The starting design was a 71-residue minibinder for which no reliable placement could be found on its target, a bacterial DUF4390 domain-containing protein.

Target sequence: MASLCQVRSSYGQEAQISDFTVTNSEKHLLLYLTVTDWFTADMEAAIHNGIPITFAFAIDLYAKRSNWPDKKITAHEFNHVMEYDSLKKEYHIHRNEKGDSRVTSSLDDARKLMSEINGFKVLPLDELDPQVSYTIRAKAKLARKTMPRYFHYLVPFSSPWDFETKWHNLTLRLTL

Starting design: MKKKRRYPGEEYEENGERYGIIYLANGDAPLSREEKIKEAERVYEIFKKRLGENSAITKAVAEYIEKLKAQ

Folding the sequences together gives this model.
Amino acid sequence: MASLCQVRSSYGQEAQISDFTVTNSEKHLLLYLTVTDWFTADMEAAIHNGIPITFAFAIDLYAKRSNWPDKKITAHEFNHVMEYDSLKKEYHIHRNEKGDSRVTSSLDDARKLMSEINGFKVLPLDELDPQVSYTIRAKAKLARKTMPRYFHYLVPFSSPWDFETKWHNLTLRLTL
Amino acid sequence: MKKKRRYPGEEYEENGERYGIIYLANGDAPLSREEKIKEAERVYEIFKKRLGENSAITKAVAEYIEKLKAQ
Repeated sequence: MASLCQVRSSYGQEAQISDFTVTNSEKHLLLYLTVTDWFTADMEAAIHNGIPITFAFAIDLYAKRSNWPDKKITAHEFNHVMEYDSLKKEYHIHRNEKGDSRVTSSLDDARKLMSEINGFKVLPLDELDPQVSYTIRAKAKLARKTMPRYFHYLVPFSSPWDFETKWHNLTLRLTL
Repeated sequence: MKKKRRYPGEEYEENGERYGIIYLANGDAPLSREEKIKEAERVYEIFKKRLGENSAITKAVAEYIEKLKAQ
């Protein structure tokens, strides 16, 4: 018996998606989530040495179909970027999906802004069919190509620096 | 008279977000009333922690729970 159902080793994926919550406004399907277990001592040292850290998020929505593969309805990609200004002792967080930049002197607040997606508009509700089940999924990873090339000299290559969460999946239907 | 393709209220909220009926995750099968309540209570605790008890979405979930329990 070959038990190949071993999910990918936890050694390679320390970060996780939590509080994955789908709801709606009157017009849109909304997504909330938190990335947890990403903030290590090495990550903190890199940020305080002025290395910008970028998370890349991927959000997909599929329609489930009887006797056919699921159909991709929409896909979104966006980033969160954290930078530390050592002169002002302030964290700057850019949230691409919000189109904003937030500034705080609190590391705890900066970590929250970096790791949370709050009310992301996935799709207008009128584009969803109430008789169809959908799968929404999300993943977050460290976006290495946007990091400075000197990154290798300041922080080690290790699993914490190559984090990528699993896809978190949720099946949903519109209820009215 | 023809019906508009927009729901009532959508035109009043073009620049802002209003919360409506909460669409809760329920897998491939419909949830029972009891299962909806349990899931809504879970979601309520998430939003309370995240946004506070007085946020509009937290209140909307609380109202939904009350509505379900009254059935």

All structures and all shifts in binding were computed, and none was checked by experiment.

## Step 1: position 17

Valine in place of binder Glu17 was predicted to be neutral. Trading this loop charge for a small hydrophobic group left the binder's placement unresolved, and the starting sequence remained the working design.

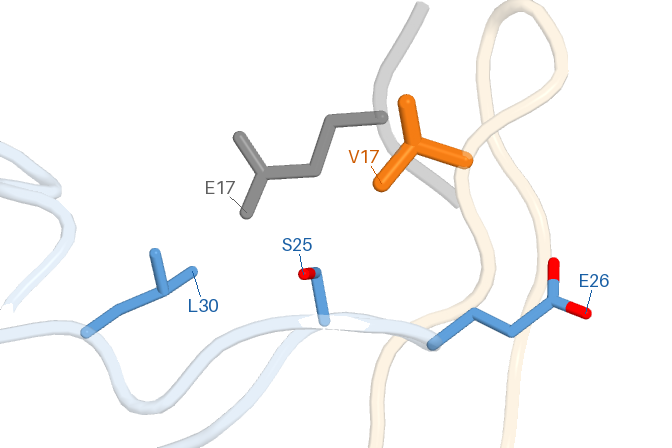
Valine (orange) in place of Glu17 (gray), with target Ser25, Glu26 and Leu30 in blue. Each close-up shows one of several predicted models, with close polar atoms joined by dashes; only those that persist from model to model count as bonds in the text.

## Step 2: positions 21, 23 and 50

Alanine in place of Ile21, glutamine in place of Tyr23 and tyrosine in place of Arg50 came out behind in the prediction and were dropped. The mutations lay in a loop, the strand and the first helix, respectively. With no dependable pose, contacts could not explain the loss.

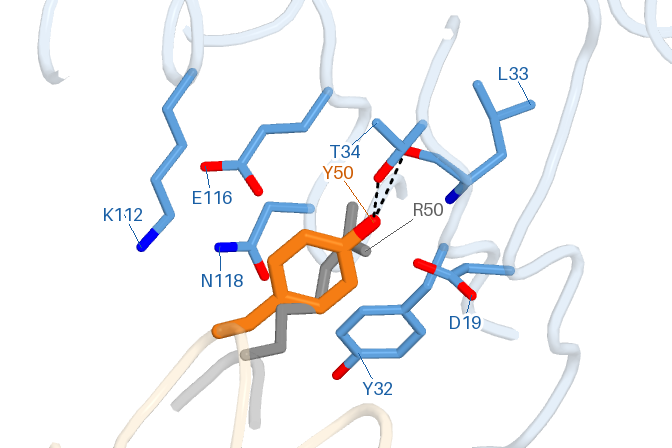
Tyrosine in place of Arg50, with target Tyr32, Thr34, Glu116 and Asn118.

## Step 3: positions 23 and 26

Glutamate in place of Tyr23, with tyrosine in place of Asn26, left the prediction about level. Glu23 made backbone hydrogen bonds with target Thr175, and loop residue Tyr26 lay against target Leu170, but the pair was not kept.

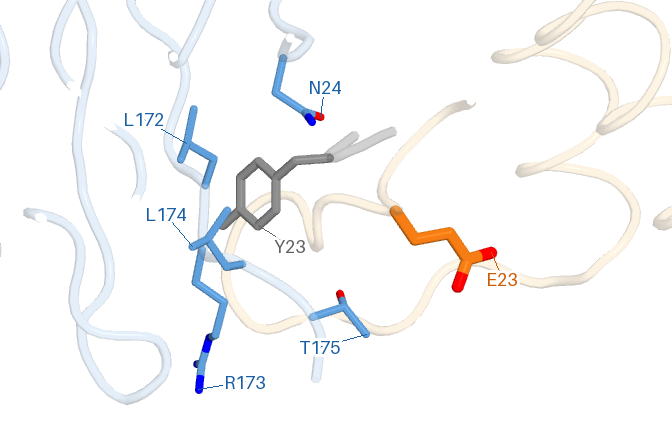
Glutamate in place of Tyr23, with target Arg173, Leu174 and Thr175.

## Step 4: position 47

Isoleucine in place of Phe47 was neither superior nor inferior by the score. This smaller hydrophobic side chain on the first helix met the ring of target Tyr32, but the working design retained phenylalanine.

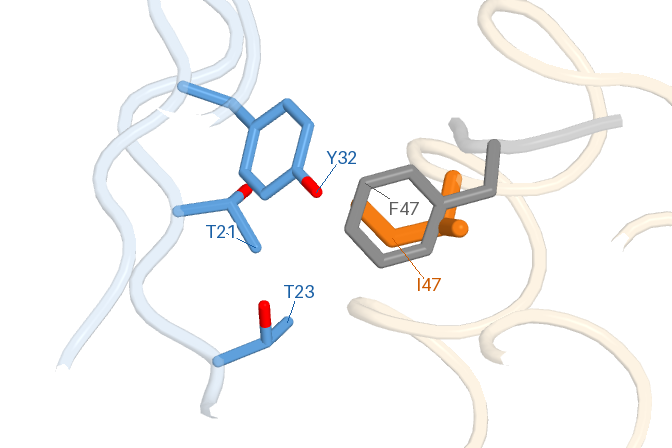
Isoleucine in place of Phe47, with target Thr21, Thr23 and Tyr32.

## Step 5: positions 20 and 50

Asparagine in place of Gly20 and alanine in place of Arg50 were predicted to be deleterious and were discarded. They removed a flexible loop residue and a positive helix charge, but neither design was placed well enough to show which mattered.

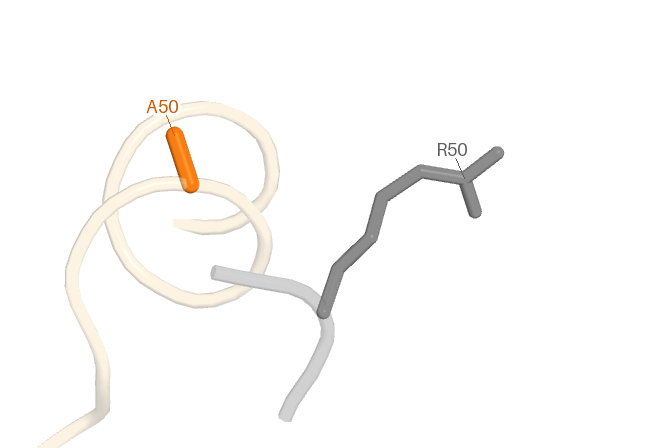
Alanine in place of Arg50, with the old binder overlaid on the new pose and no target residue nearby.

## Step 6: position 18

With glutamine in place of Arg18, the modelled interaction was essentially unchanged. The new loop residue hydrogen-bonded to target Glu26 backbone to backbone, a contact that needs no particular side chain. It was not carried forward.

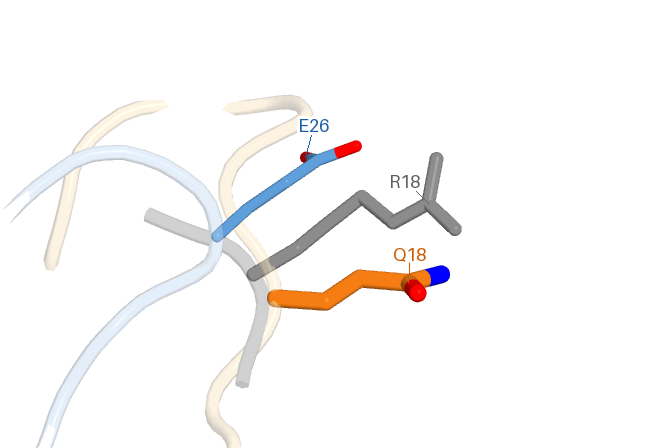
Glutamine in place of Arg18, with target Glu26.

## Step 7: positions 10 and 28

Leucine in place of Glu10 and asparagine in place of Asp28 were predicted to be neutral. Both removed negative charge from loops, and neither new residue engaged the target consistently. The starting design stood.

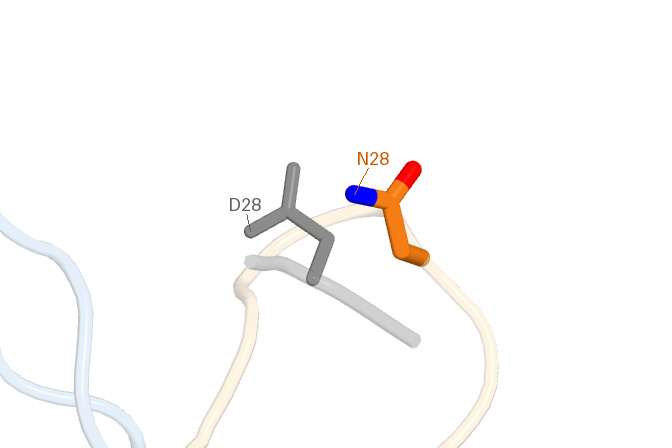
Asparagine in place of Asp28, with the old binder overlaid on the new pose and no target residue in range.

## Step 8: positions 24 and 43

Alanine in place of Leu24 and glutamine in place of Val43 came out ahead in the prediction, giving a new working design. The binder now had a defined pose, with Ala24 on its strand against target Leu170 and Gln43 on its first helix against target Thr21. A smaller side chain may have let the strand approach, while the longer, polar glutamine may have suited threonine. Neither was tested alone.

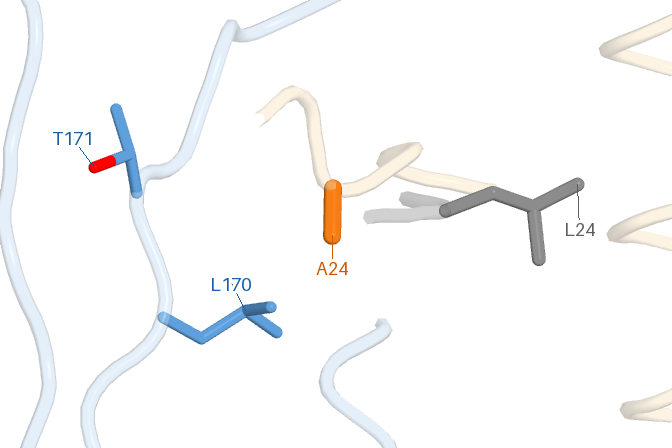
Alanine in place of Leu24, with target Leu170 and Thr171 and the old binder overlaid on the new pose.

## Step 9: positions 21 and 50

Glutamine in place of Ile21 and asparagine in place of Arg50 were predicted to destabilize the complex greatly and were rejected. Ile21 had made a backbone hydrogen bond to target Asn24. Arg50 had rested against target Glu116 while hydrogen-bonding to target Thr34, Asn118 and the backbone of Leu33 and Ile117. The variant had no reliable pose, perhaps because short, uncharged asparagine could not span that polar site.

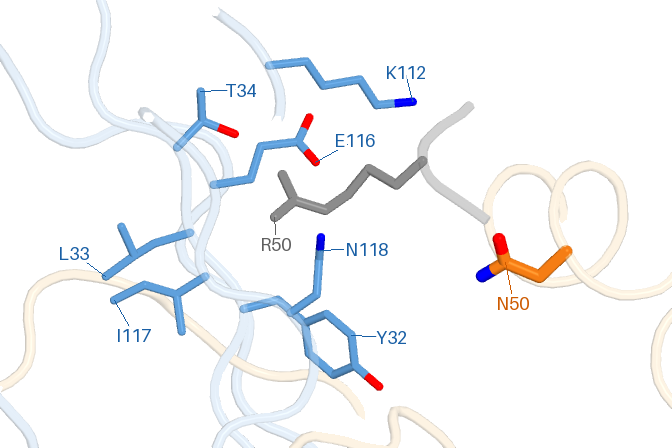
Asparagine in place of Arg50, overlaid on the earlier pose, with target Leu33, Thr34, Glu116, Ile117 and Asn118.

## Step 10: positions 21, 27 and 28

Lysine in place of Ile21, valine in place of Gly27 and tyrosine in place of Asp28 were far inferior by the score and were not kept. In the binder's loop, Gly27 had grazed target Thr171 and Arg173, while Asp28 had hydrogen-bonded to target Ser133 and made a backbone hydrogen bond to Arg173. The placement became uncertain, possibly from added bulk there or from the new charge at position 21.

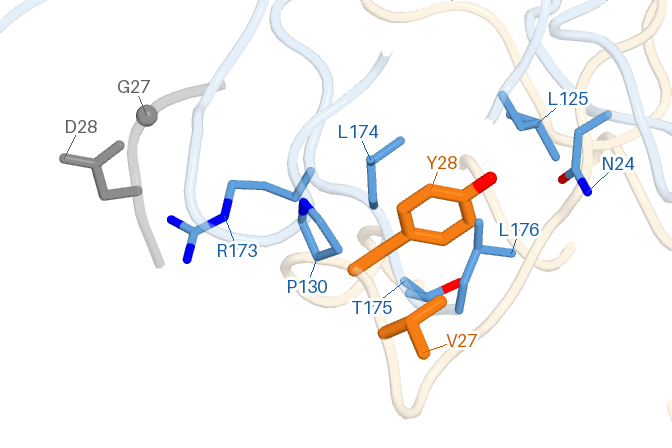
Valine in place of Gly27 and tyrosine in place of Asp28, overlaid on the earlier pose, with target Pro130, Arg173 and Thr175.

## Step 11: positions 46 and 57

With lysine in place of Ile46 and serine in place of Ile57, the modelled interaction became much weaker. Ile46 on the first helix had leaned on target Asp19, and Ile57 on the second on target Tyr32. Although lysine could in principle pair with aspartate, no clear pose survived. Lost hydrophobic packing may have unsettled the helices, and both isoleucines stayed.

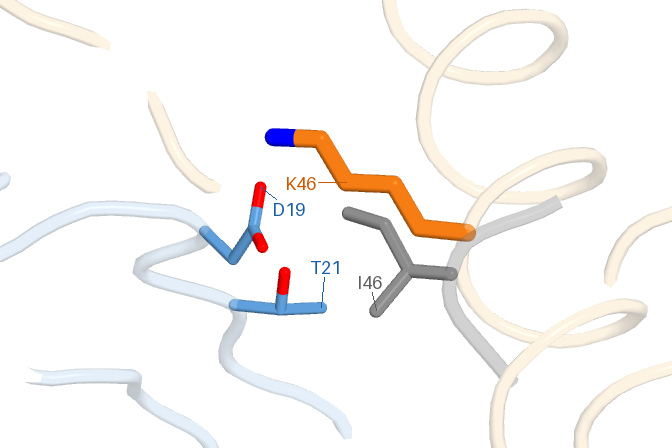
Lysine in place of Ile46, with target Asp19 and Thr21.

## Step 12: positions 19, 29 and 50

Glutamine in place of Tyr19, glutamate in place of Ala29 and serine in place of Arg50 came out far behind in the prediction and were dropped. The two loop residues had made only glancing contacts, Tyr19 around target Asn24 to Glu26 and Leu30, and Ala29 at target Arg173. Losing Arg50's hydrogen bonds was therefore a plausible, though not isolated, reason that the pose became undefined.

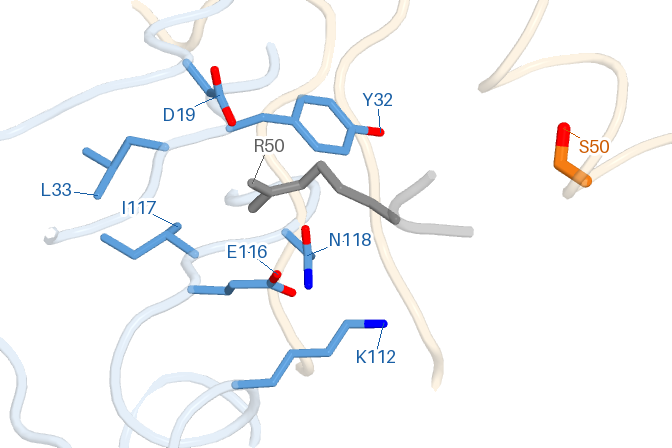
Serine in place of Arg50, overlaid on the earlier pose, with target Leu33, Glu116, Ile117 and Asn118.

## Step 13: positions 49, 50 and 51

Arginine in place of Lys49, lysine in place of Arg50 and tyrosine in place of Leu51 were predicted to stabilize the complex, and all entered the working design. On the first helix, Arg49 formed a salt bridge with target Asp19, whereas Lys49 had lacked a lasting partner. Lys50 gave up arginine's bonds to the target backbone but kept the contacts with target Thr34, Glu116 and Asn118, suggesting that a long, positive side chain sufficed.

Leu51 had only brushed target Tyr32, whereas Tyr51 packed against it and hydrogen-bonded to target Asn118, a fitting role for a ring bearing a hydroxyl. Elsewhere, binder Tyr19 settled against target Leu30, and binder Ile22 gained a backbone hydrogen bond to target Asn24. The mutations' contributions could not be separated.

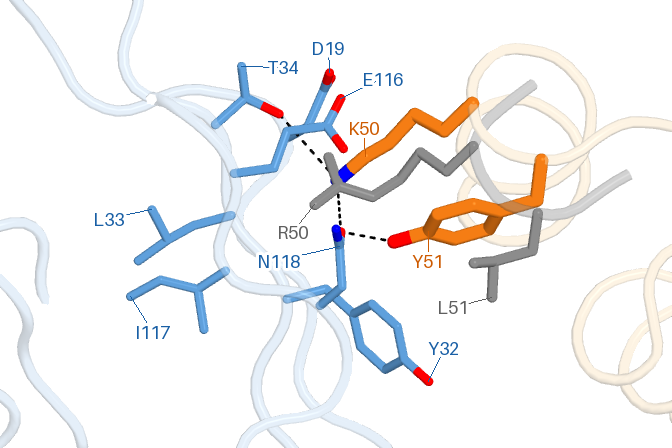
Lysine in place of Arg50 and tyrosine in place of Leu51, with target Tyr32, Thr34, Glu116 and Asn118.

## Step 14: positions 17 and 23

Asparagine in place of Glu17 and glutamate in place of Tyr23 were superior by the score and were adopted. Glu17 had formed a salt bridge with target Lys121 and hydrogen bonds with target Ser25, Lys27 and His28, whereas Asn17 held no consistent contact. Glu23 preserved tyrosine's packing against target Thr175 and added both a salt bridge and backbone pairing with target Arg173.

The pose shifted: binder Tyr12 and Arg18 gained contacts at target Asn24, while binder residues 18 to 20 lost their earlier ones. Firmer anchoring of the strand may have outweighed the losses. Glu23 had been part of a neutral pair in step 3, so any benefit probably depended on the surrounding sequence.

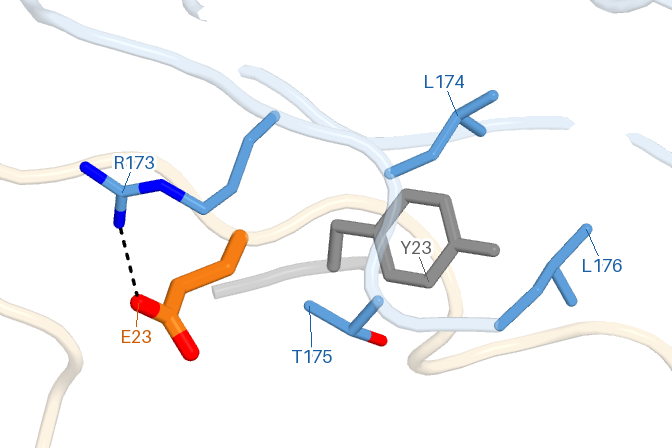
Glutamate in place of Tyr23, with target Arg173 through Leu176.

## Step 15: position 5

Phenylalanine in place of Arg5 weakened the modelled interaction and was discarded. Neither loop residue stayed in touch with the target, and binder Tyr19 gained packing against target Thr23, so the contacts did not explain the result.

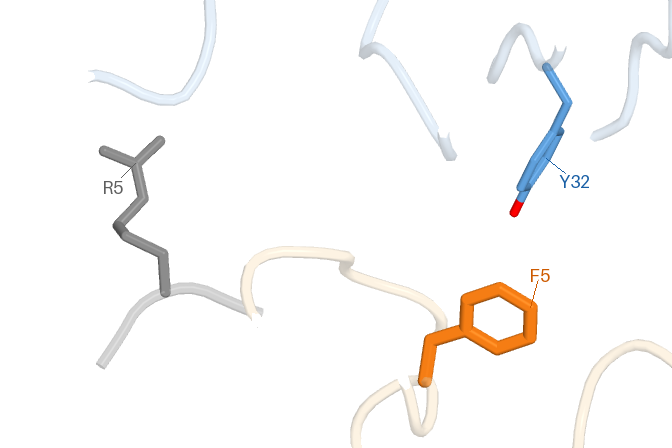
Phenylalanine in place of Arg5, with target Tyr32 and the old binder overlaid on the new pose.

## Step 16: position 57

Proline in place of Ile57 was predicted to be beneficial and was kept. By now Ile57 had no persistent target contact, and neither did proline, but the pose moved again. Binder Glu11 gained salt bridges with target Arg95 and Arg102, and binder Asn17 a hydrogen bond to target Thr23, while the contacts gained by Tyr12 and Arg18 in step 14 were lost. Proline's constrained backbone may have acted indirectly by adjusting the second helix, in a way that flexible serine would not.

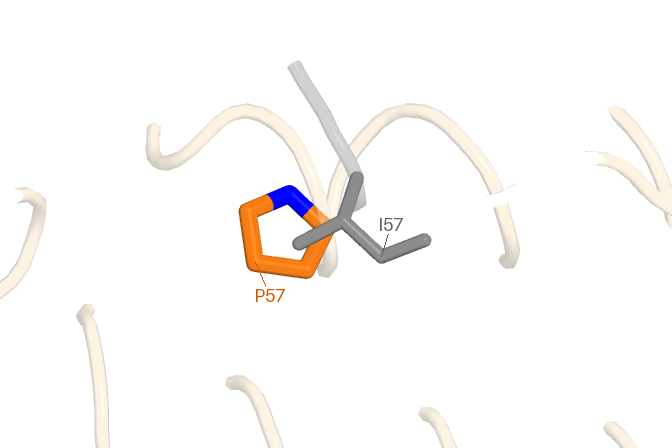
Proline in place of Ile57, with no target residue close enough to show.

## The final design

Step 16 gave the best design, far ahead of the start in the prediction and with a confidently modelled interface. It carried Asn17, Glu23, Ala24, Gln43, Arg49, Lys50, Tyr51 and Pro57.

Final design: MKKKRRYPGEEYEENGNRYGIIEAANGDAPLSREEKIKEAERQYEIFKRKYGENSAPTKAVAEYIEKLKAQ

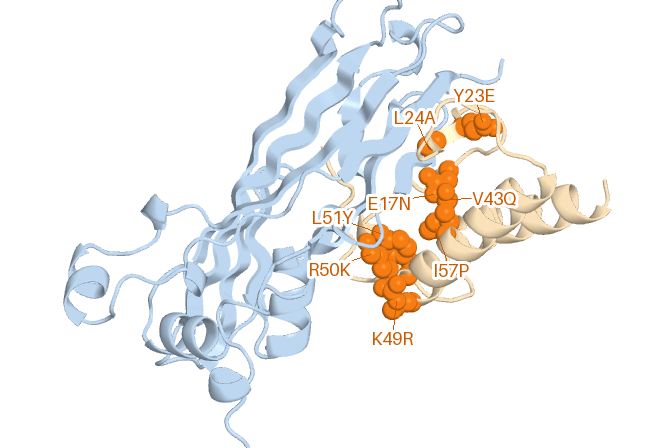
The final complex, with the target pale blue, the binder pale orange and the mutated side chains as orange spheres.

## What the target favored

The predictions favored two main anchors. One was binder residues 21 to 25, paired through the backbone with target Thr171, Arg173 and Thr175. It used hydrophobic Ile22 against target Leu29, Leu125 and Leu174, an acid at 23 facing target Arg173, and a small residue at 24 against target Val22.

The other was the first helix, with polar Arg42 and Gln43 at target Thr21, Ile46 and positive Arg49 at target Asp19, aromatic rings at 47 and 51 on target Tyr32, and a long, positive side chain at 50 beside target Glu116 and Asn118. Loop acids at 11, 13 and 28 added salt bridges to basic target residues, and proline was favored at 57, outside the interface.

The predictions disfavored uncharged residues at 50, replacement of Ile21, bulk at 27 and 28, and lysine at 46 with serine at 57, although all of these were tried only in combinations. Phenylalanine at 5 was disfavored on its own.